A nanobody against prebacteriocin

The binder covers a mostly helical face of a prebacteriocin from Lactobacillaceae, where exposed hydrophobic side chains lie among charged and polar ones, with a loop at one edge. All structures and binding effects described here come from computation, and none is an experimental finding.

Target sequence: MNKSQTAVFNDIDKAYQDDEIQAIPELRDMLLGYAKQLNNNGNDDVIVAKVRSDISKYAILHQYQVPKALHDLYHDLDHKTYYGNTNVVPFIIN

Starting nanobody: QVQLVESGGGLVQAGGSLRLSCAASESLDSFSLVGWFRQAPGPEREFVATIILKKGLPYYRNSVKGRFTISRDNAKNTVYLQMNNMKPEDTAVYYCAAELASVSTTTPYYQYWGQGTQVTVSS

In silico complex, binder last:
Amino acid sequence: MNKSQTAVFNDIDKAYQDDEIQAIPELRDMLLGYAKQLNNNGNDDVIVAKVRSDISKYAILHQYQVPKALHDLYHDLDHKTYYGNTNVVPFIIN
Amino acid sequence: QVQLVESGGGLVQAGGSLRLSCAASESLDSFSLVGWFRQAPGPEREFVATIILKKGLPYYRNSVKGRFTISRDNAKNTVYLQMNNMKPEDTAVYYCAAELASVSTTTPYYQYWGQGTQVTVSS
């Protein structure tokens, strides 16, 4: 795994180890699935987008009553740049 | 027709060790996950550990982390669960389960299960 994939993997692994998440098989299995996809050459940008979407859907369905570790994972992934600090902005206007 | 055969169960004193084996009828390359579940008296099987076989990445139930180690031997088509510092709470029937490598779903889907092996930890 490259550095970007490793950072995403570590965030997922941290959430996986949370006791409240492990008590909810749906969430535990969901997180293991993301780790499996990263391990199978999954694109980390695609996986991050899916993780955040799935957490948002879960939160809405549960009236935003979600384990703190799941909330933390959502925000941990919000701040990632997935190609390091490369200044590759969509410079299309242009 | 995948078959999984567990072995290595038995009686052990608290603090003791056992090593469970899960022999697969096919190459381990056929699977994305091989894991261990256990069932004590009650209706539900409890997740214990799994290994993501492509890179050998293990995942554990927190209550066994540091005491149990999942590993594999590709030459023998076998996955192991080394159980150290065992506690009476570890008493259960242990099941091996596998997901085919062809499964594309995000959520783990264990399609094949063994018949189970009894593990009993006396105090």
């Amino acid at each position: 795994m490259n550095k970007s994939q490793t950072a995403v993997f570590n965030d997922i692994d941290k959430a996986y180890q949370d006791d409240e998440i492990q008590a909810i098989p749906e969430l535990r299995d969901m997180l293991l699935g993301y780790a499996k996809q990263l391990n199978n050459n999954g694109n980390d940008d695609v996986i991050v987008a899916k993780v955040r979407s799935d957490i948002s859907k879960y939160a809405i369905l549960h009236q935003y009553q979600v384990p703190k570790a799941l909330h933390d994972l959502y925000h941990d992934l919000d701040h990632k740049t997935y190609y390091g600090n490369t200044n590759v902005v969509p410079f299309i206007i242009n | 027709q995948v078959q999984l055969v567990e072995s290595g169960g038995g009686l052990v004193q608290a603090g003791g060790s056992l090593r469970l084996s899960c022999a697969a009828s096919e190459s381990l390359d056929s699977f994305s996950l091989v894991g261990w579940f256990r069932q004590a008296p009650g209706p539900e099987r409890e997740f214990v550990a799994t290994i993501i076989l492509k890179k050998g990445l293990p995942y554990y139930r927190n209550s066994v982390k540091g005491r149990f180690t999942i590993s594999r031997d590709n030459a023998k088509n076998t996955v192991y669960l080394q159980m150290n510092n065992m506690k009476p709470e570890d008493t259960a029937v242990y099941y091996c389960a596998a997901e085919l490598a062809s499964v594309s779903t995000t959520t783990p889907y264990y399609q094949y299960w063994g018949q189970g092996t009894q593990v009993t930890v006396s105090s």

Numbering runs sequentially along each chain, without an antibody scheme. Every change is in the nanobody. Each candidate is made from and compared with the template, the best design so far, and replaces it only if predicted binding is stronger.

Problem: What does Y59I, in CDR2, do to the starting design?

Solution: Predicted binding is weaker. The binder's Tyr59 rests against Phe9, Tyr16, Leu32 and Ala35, a hydrophobic patch on the target's helices. With isoleucine, the complex cannot be modelled reliably. A short, branched side chain probably covers this patch less well than a flat ring.

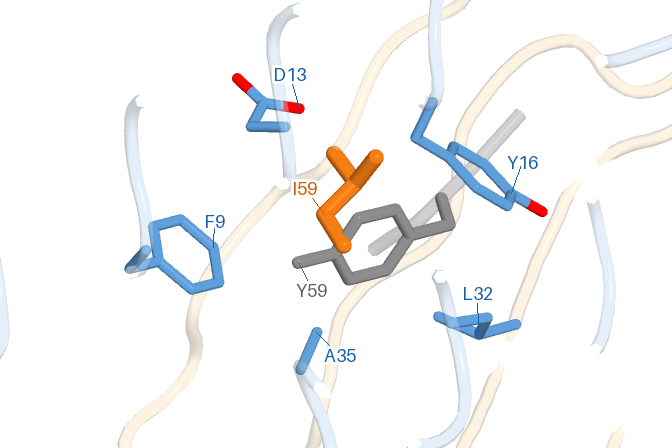
Y59I, with the old side chain in gray, the new one in orange, and target residues including Phe9, Tyr16 and Leu32 in blue. The close-ups each come from a single predicted structure, whose polar contacts are dashed; the discussion ignores those that don't recur across predictions.

Problem: How does a long, charged side chain fare there, in Y59K?

Solution: It also weakens predicted binding, and no dependable arrangement emerges. Lysine has reach, but it would remove the ring and bring a charge to a largely nonpolar surface.

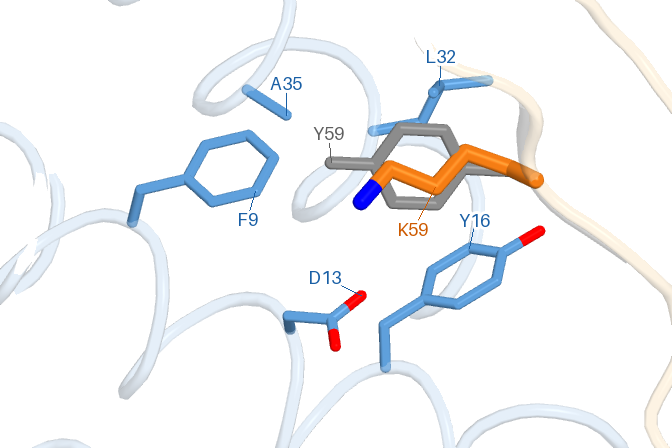
Y59K laid onto the template's pose, with target Phe9, Asp13, Tyr16 and Leu32.

Problem: What happens when Y59G is paired with T107V in CDR3?

Solution: Predicted binding is weaker, and the binder's placement is uncertain. Glycine leaves no side chain to cover the patch, whereas the binder's Thr107 only grazes the target's Asp29 and Lys36. The missing ring is the likelier cause, although the pair cannot prove it.

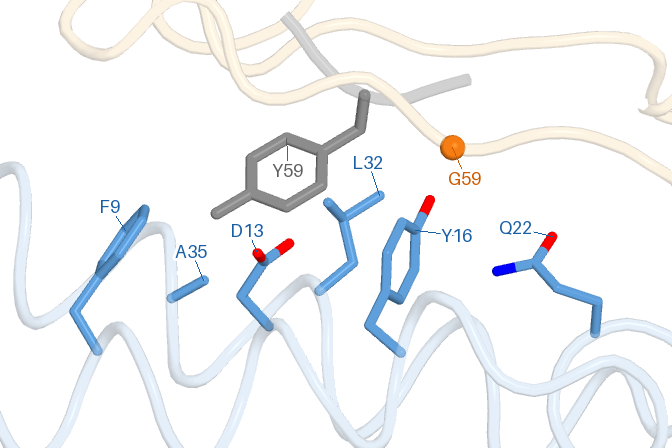
Y59G, with target Phe9, Tyr16, Leu32 and Ala35.

Problem: What is the effect of Y59L/E99K, spanning CDR2 and CDR3?

Solution: The candidate has weaker predicted binding and no trustworthy pose. Leucine keeps a hydrophobic side chain but gives up the ring. The binder's Glu99 forms a salt bridge with the target's Lys36, and a lysine there could turn attraction into repulsion. Either change may be responsible.

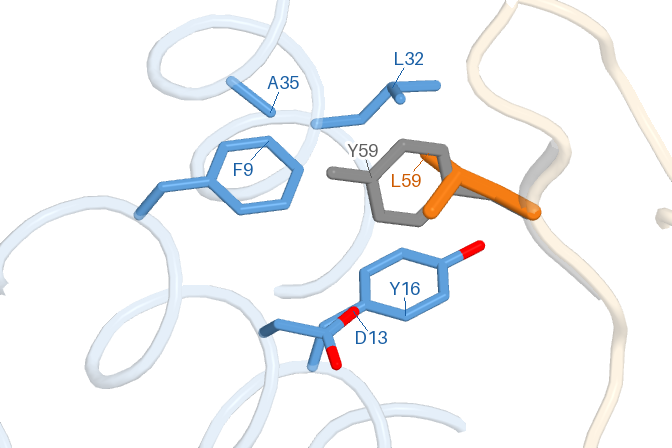
Y59L laid onto the template's pose, with target Phe9, Tyr16, Leu32 and Ala35.

Problem: What does E99Y do on its own?

Solution: Predicted binding weakens, with no reliable model of the complex. Neutral, bulky tyrosine cannot make the salt bridge to the target's Lys36. This isolated change suggests that the negative charge matters.

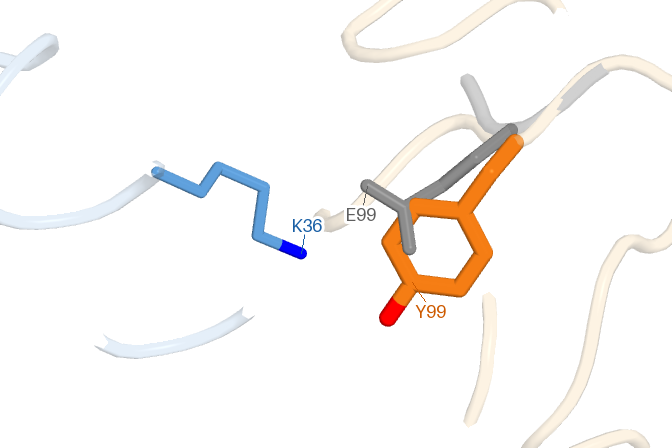
E99Y laid onto the template's pose, with target Lys36.

Problem: How does Y59F, which removes a hydroxyl, compare?

Solution: Predicted binding is about the same, so the template stays. Phenylalanine still meets the target's Phe9, Tyr16, Leu32 and Ala35, although the binder's Lys54 loses touch with the target's Asn40. In this template, the ring appears to do the work and the hydroxyl seems dispensable.

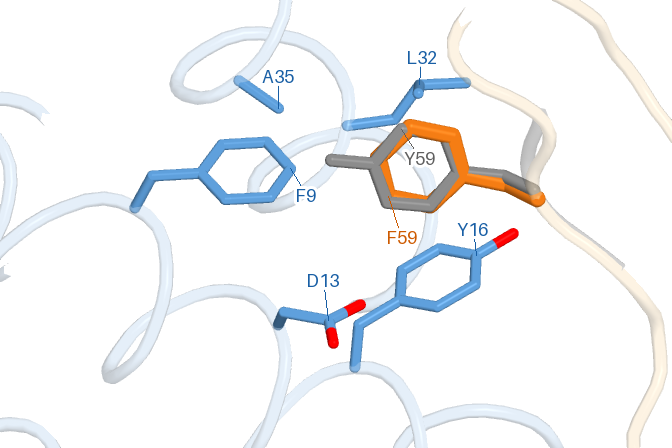
Y59F, with target Phe9, Tyr16, Leu32 and Ala35.

Problem: What follows from L33G/K54L, in CDR1 and CDR2?

Solution: Weaker binding is predicted, and the docking is uncertain. In the template, Leu33 leans on the target's Lys36, and Lys54 on the target's loop residue Asn40. Glycine removes a side chain from the first contact, while leucine brings a nonpolar one to a polar loop. Their effects cannot be separated.

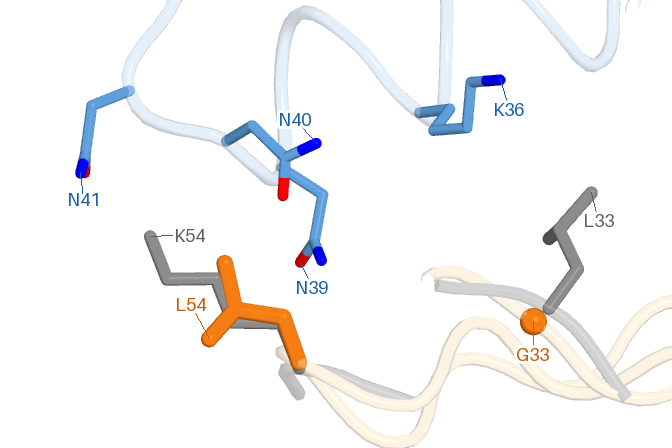
L33G/K54L laid onto the template's pose, with target Lys36, Asn39, Asn40 and Asn41.

Problem: How does the binder respond to I52N/T107G, in CDR2 and CDR3?

Solution: Its predicted binding is weaker, and no pose can be trusted. The binder's Ile52 nestles against the target's Leu32, Ala35, Lys36 and Asn39, where polar asparagine may fit poorly. Glycine at 107 could also loosen CDR3, so the cause remains open.

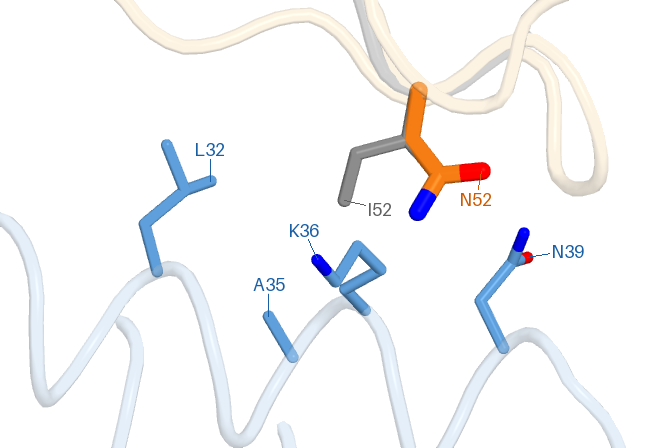
I52N laid onto the template's pose, with target Leu32, Ala35, Lys36 and Asn39.

Problem: What comes of L57K in CDR2?

Solution: Predicted binding is stronger, and this candidate becomes the template. The binder's Leu57 touches only the target's Phe9. Lysine keeps that contact and adds a salt bridge to the target's Asp13. It probably suits the edge of the patch because its hydrocarbon stem can lie on a ring while its charged tip reaches an acid.

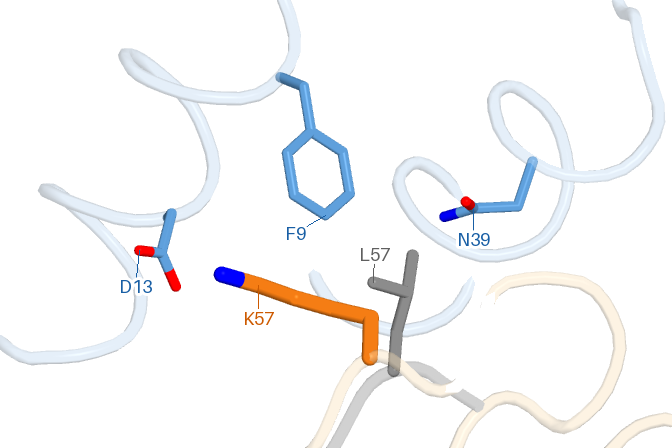
L57K, with target Phe9, Asp13 and Asn39.

Problem: What does S32N, in CDR1, do to this template?

Solution: It makes predicted binding much weaker and leaves the pose unresolved. The binder's Ser32 only brushes the target's Lys36, so the contacts do not explain a loss this large.

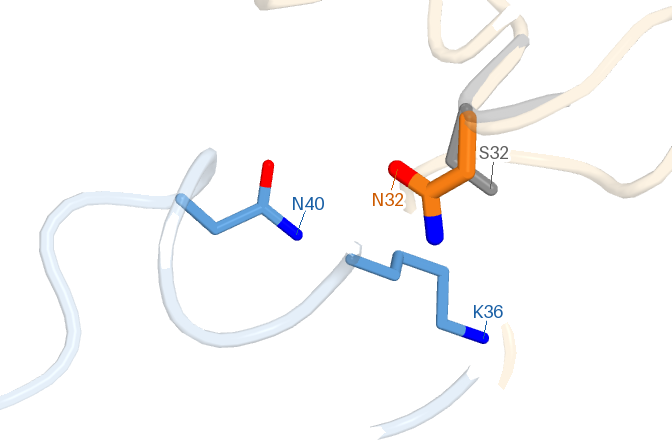
S32N laid onto the template's pose, with target Lys36 and Asn40.

Problem: How does K55Y/T106S, in CDR2 and CDR3, turn out?

Solution: Stronger binding is predicted, and both changes join the template. The binder's Lys55 lies against the target's Asn39. Tyrosine instead contacts the target's Phe9 and Asn40, with hydrogen bonds to Asn40 and the backbone of Leu38. A ring with a polar tip plausibly suits this meeting of helix and loop. At binder position 106, serine trades threonine's packing on the target's Gln37 and Lys50 for a backbone hydrogen bond to Gln37. Neither change can be credited alone.

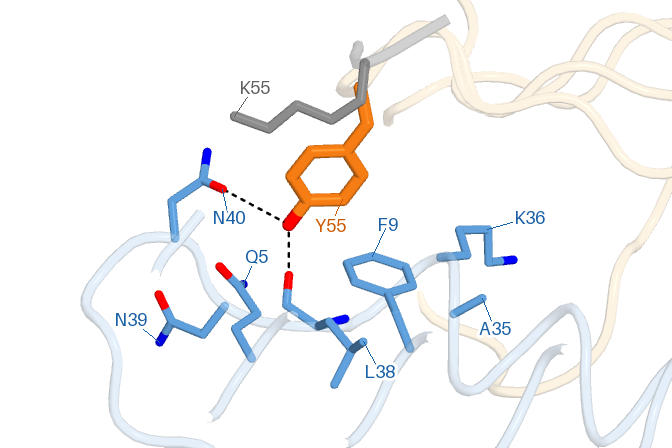
K55Y, with target Phe9, Leu38, Asn39 and Asn40.

Problem: What is the result of Y59A/T105S, in CDR2 and CDR3?

Solution: Predicted binding is far weaker, with no credible placement of the binder. In this template, Tyr59 covers the target's Asp13, Tyr16, Leu32 and Ala35 and hydrogen bonds to Asp13, while Thr105 hardly reaches the target's Lys36 and Gln37. Losing the ring is the likely problem, given the earlier candidates, but serine may contribute.

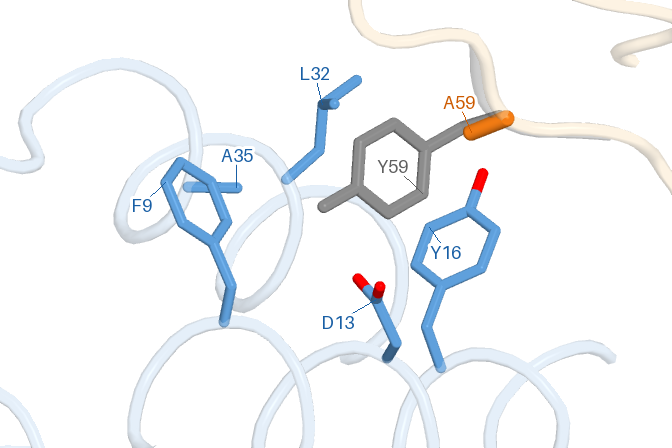
Y59A laid onto the template's pose, with target Asp13, Tyr16, Leu32 and Ala35.

Problem: What about T105G by itself?

Solution: This change gives stronger predicted binding and is carried into the template. Where threonine makes only glancing contact, the backbone of Gly105 hydrogen bonds to the target's Lys36. The binder's Ser104 also gains a hydrogen bond to Lys36, and its Leu33 reaches the target's Leu32, although its Glu99 loses a packing contact with Lys36. Glycine's flexibility may let CDR3 settle around the lysine.

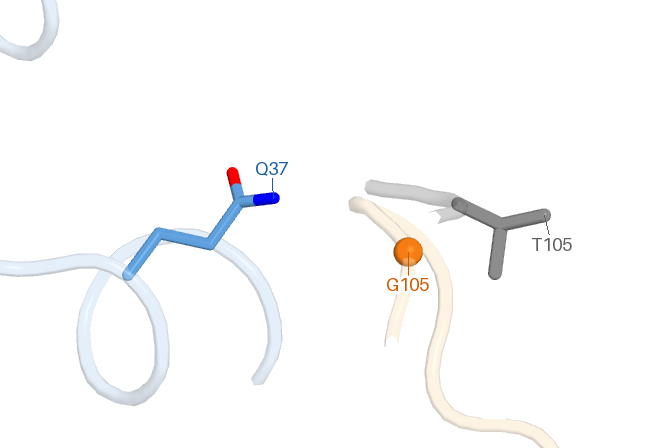
T105G, with target Gln37.

Problem: How does I52M, in CDR2, affect the new template?

Solution: Predicted binding becomes much weaker. Methionine keeps the target's Ala35 and Lys36 and reaches Phe9 and Asn39, but it leaves Leu32. The binder's Lys54 and Tyr55 lose their hydrogen bonds to the backbone of the target's Leu38, and Tyr55 moves from the target's Phe9 to Asn39. The longer side chain seems to displace its neighbors.

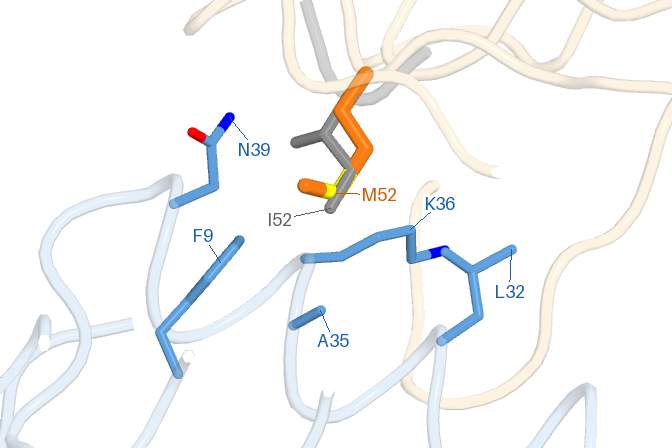
I52M, with target Phe9, Leu32, Ala35, Lys36 and Asn39.

Problem: And what of I52L, which swaps isoleucine for its isomer?

Solution: The prediction is weaker binding. Leucine likewise loses the target's Leu32 and picks up Asn39. The binder's Leu33 comes away from the target's Leu32 and Lys36, and its Lys54 loses the bond to the target's Leu38. New contacts from Lys54 and Tyr55 to the target's loop, at Asn39 and Asn41, evidently do not compensate. Shape appears to matter here as well as hydrophobicity.

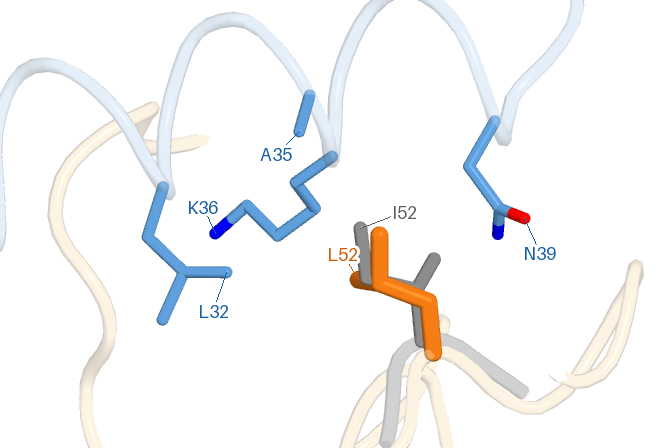
I52L, with target Leu32, Ala35, Lys36 and Asn39.

Problem: What does S32N do now that the template has changed?

Solution: Once again, predicted binding is far weaker. Asparagine presses on the target's Lys36, and the binder's Ile52 and Tyr55 gain contact with the target's Asn39. However, the binder's Lys54 and Tyr55 lose their bonds to the target's Leu38 backbone, and Tyr55 stops packing on the target's Asn40. The extra bulk in CDR1 may disturb CDR2, which could also explain the earlier result.

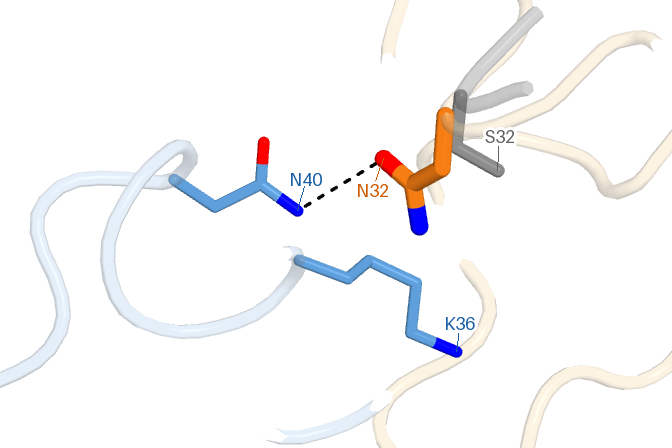
S32N, with target Lys36 and Asn40.

The best design overall carries K55Y/L57K/T105G/T106S. Its predicted binding is much stronger than that of the starting nanobody, and its modelled interface is moderately confident.

Final sequence: QVQLVESGGGLVQAGGSLRLSCAASESLDSFSLVGWFRQAPGPEREFVATIILKYGKPYYRNSVKGRFTISRDNAKNTVYLQMNNMKPEDTAVYYCAAELASVSGSTPYYQYWGQGTQVTVSS

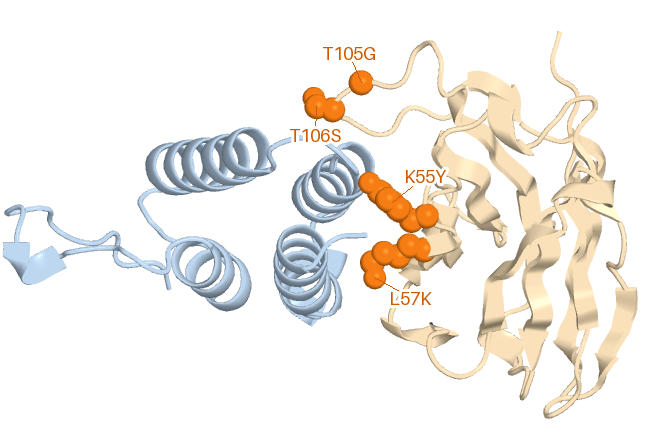
The whole final complex, with the target in pale blue, the binder in pale orange and side chains that differ from the start as orange spheres.

What does this target want from a binder? On the hydrophobic patch around its Tyr16, Leu32 and Ala35, the predictions favor an aromatic ring at binder position 59 and isoleucine at 52. At the rim, they favor lysine at 57, bridging the target's Phe9 and Asp13. Tyrosine at 55, reaching the target's Phe9 and the loop at Leu38 and Asn40, is favored together with serine at 106.

Around the target's Lys36, the predictions favor an acid at binder position 99, a flexible glycine at 105 and the small serine at 32. Framework residues Phe47, Tyr60, Asn62 and Lys65 also contribute contacts, to the target's Arg28, Gln22, Asp19 and Gln17, though no candidate tests them.

The changes to avoid, according to the predictions, are removing the ring at 59, losing the negative charge at 99, putting asparagine at 32, and exchanging isoleucine at 52 even for leucine or methionine.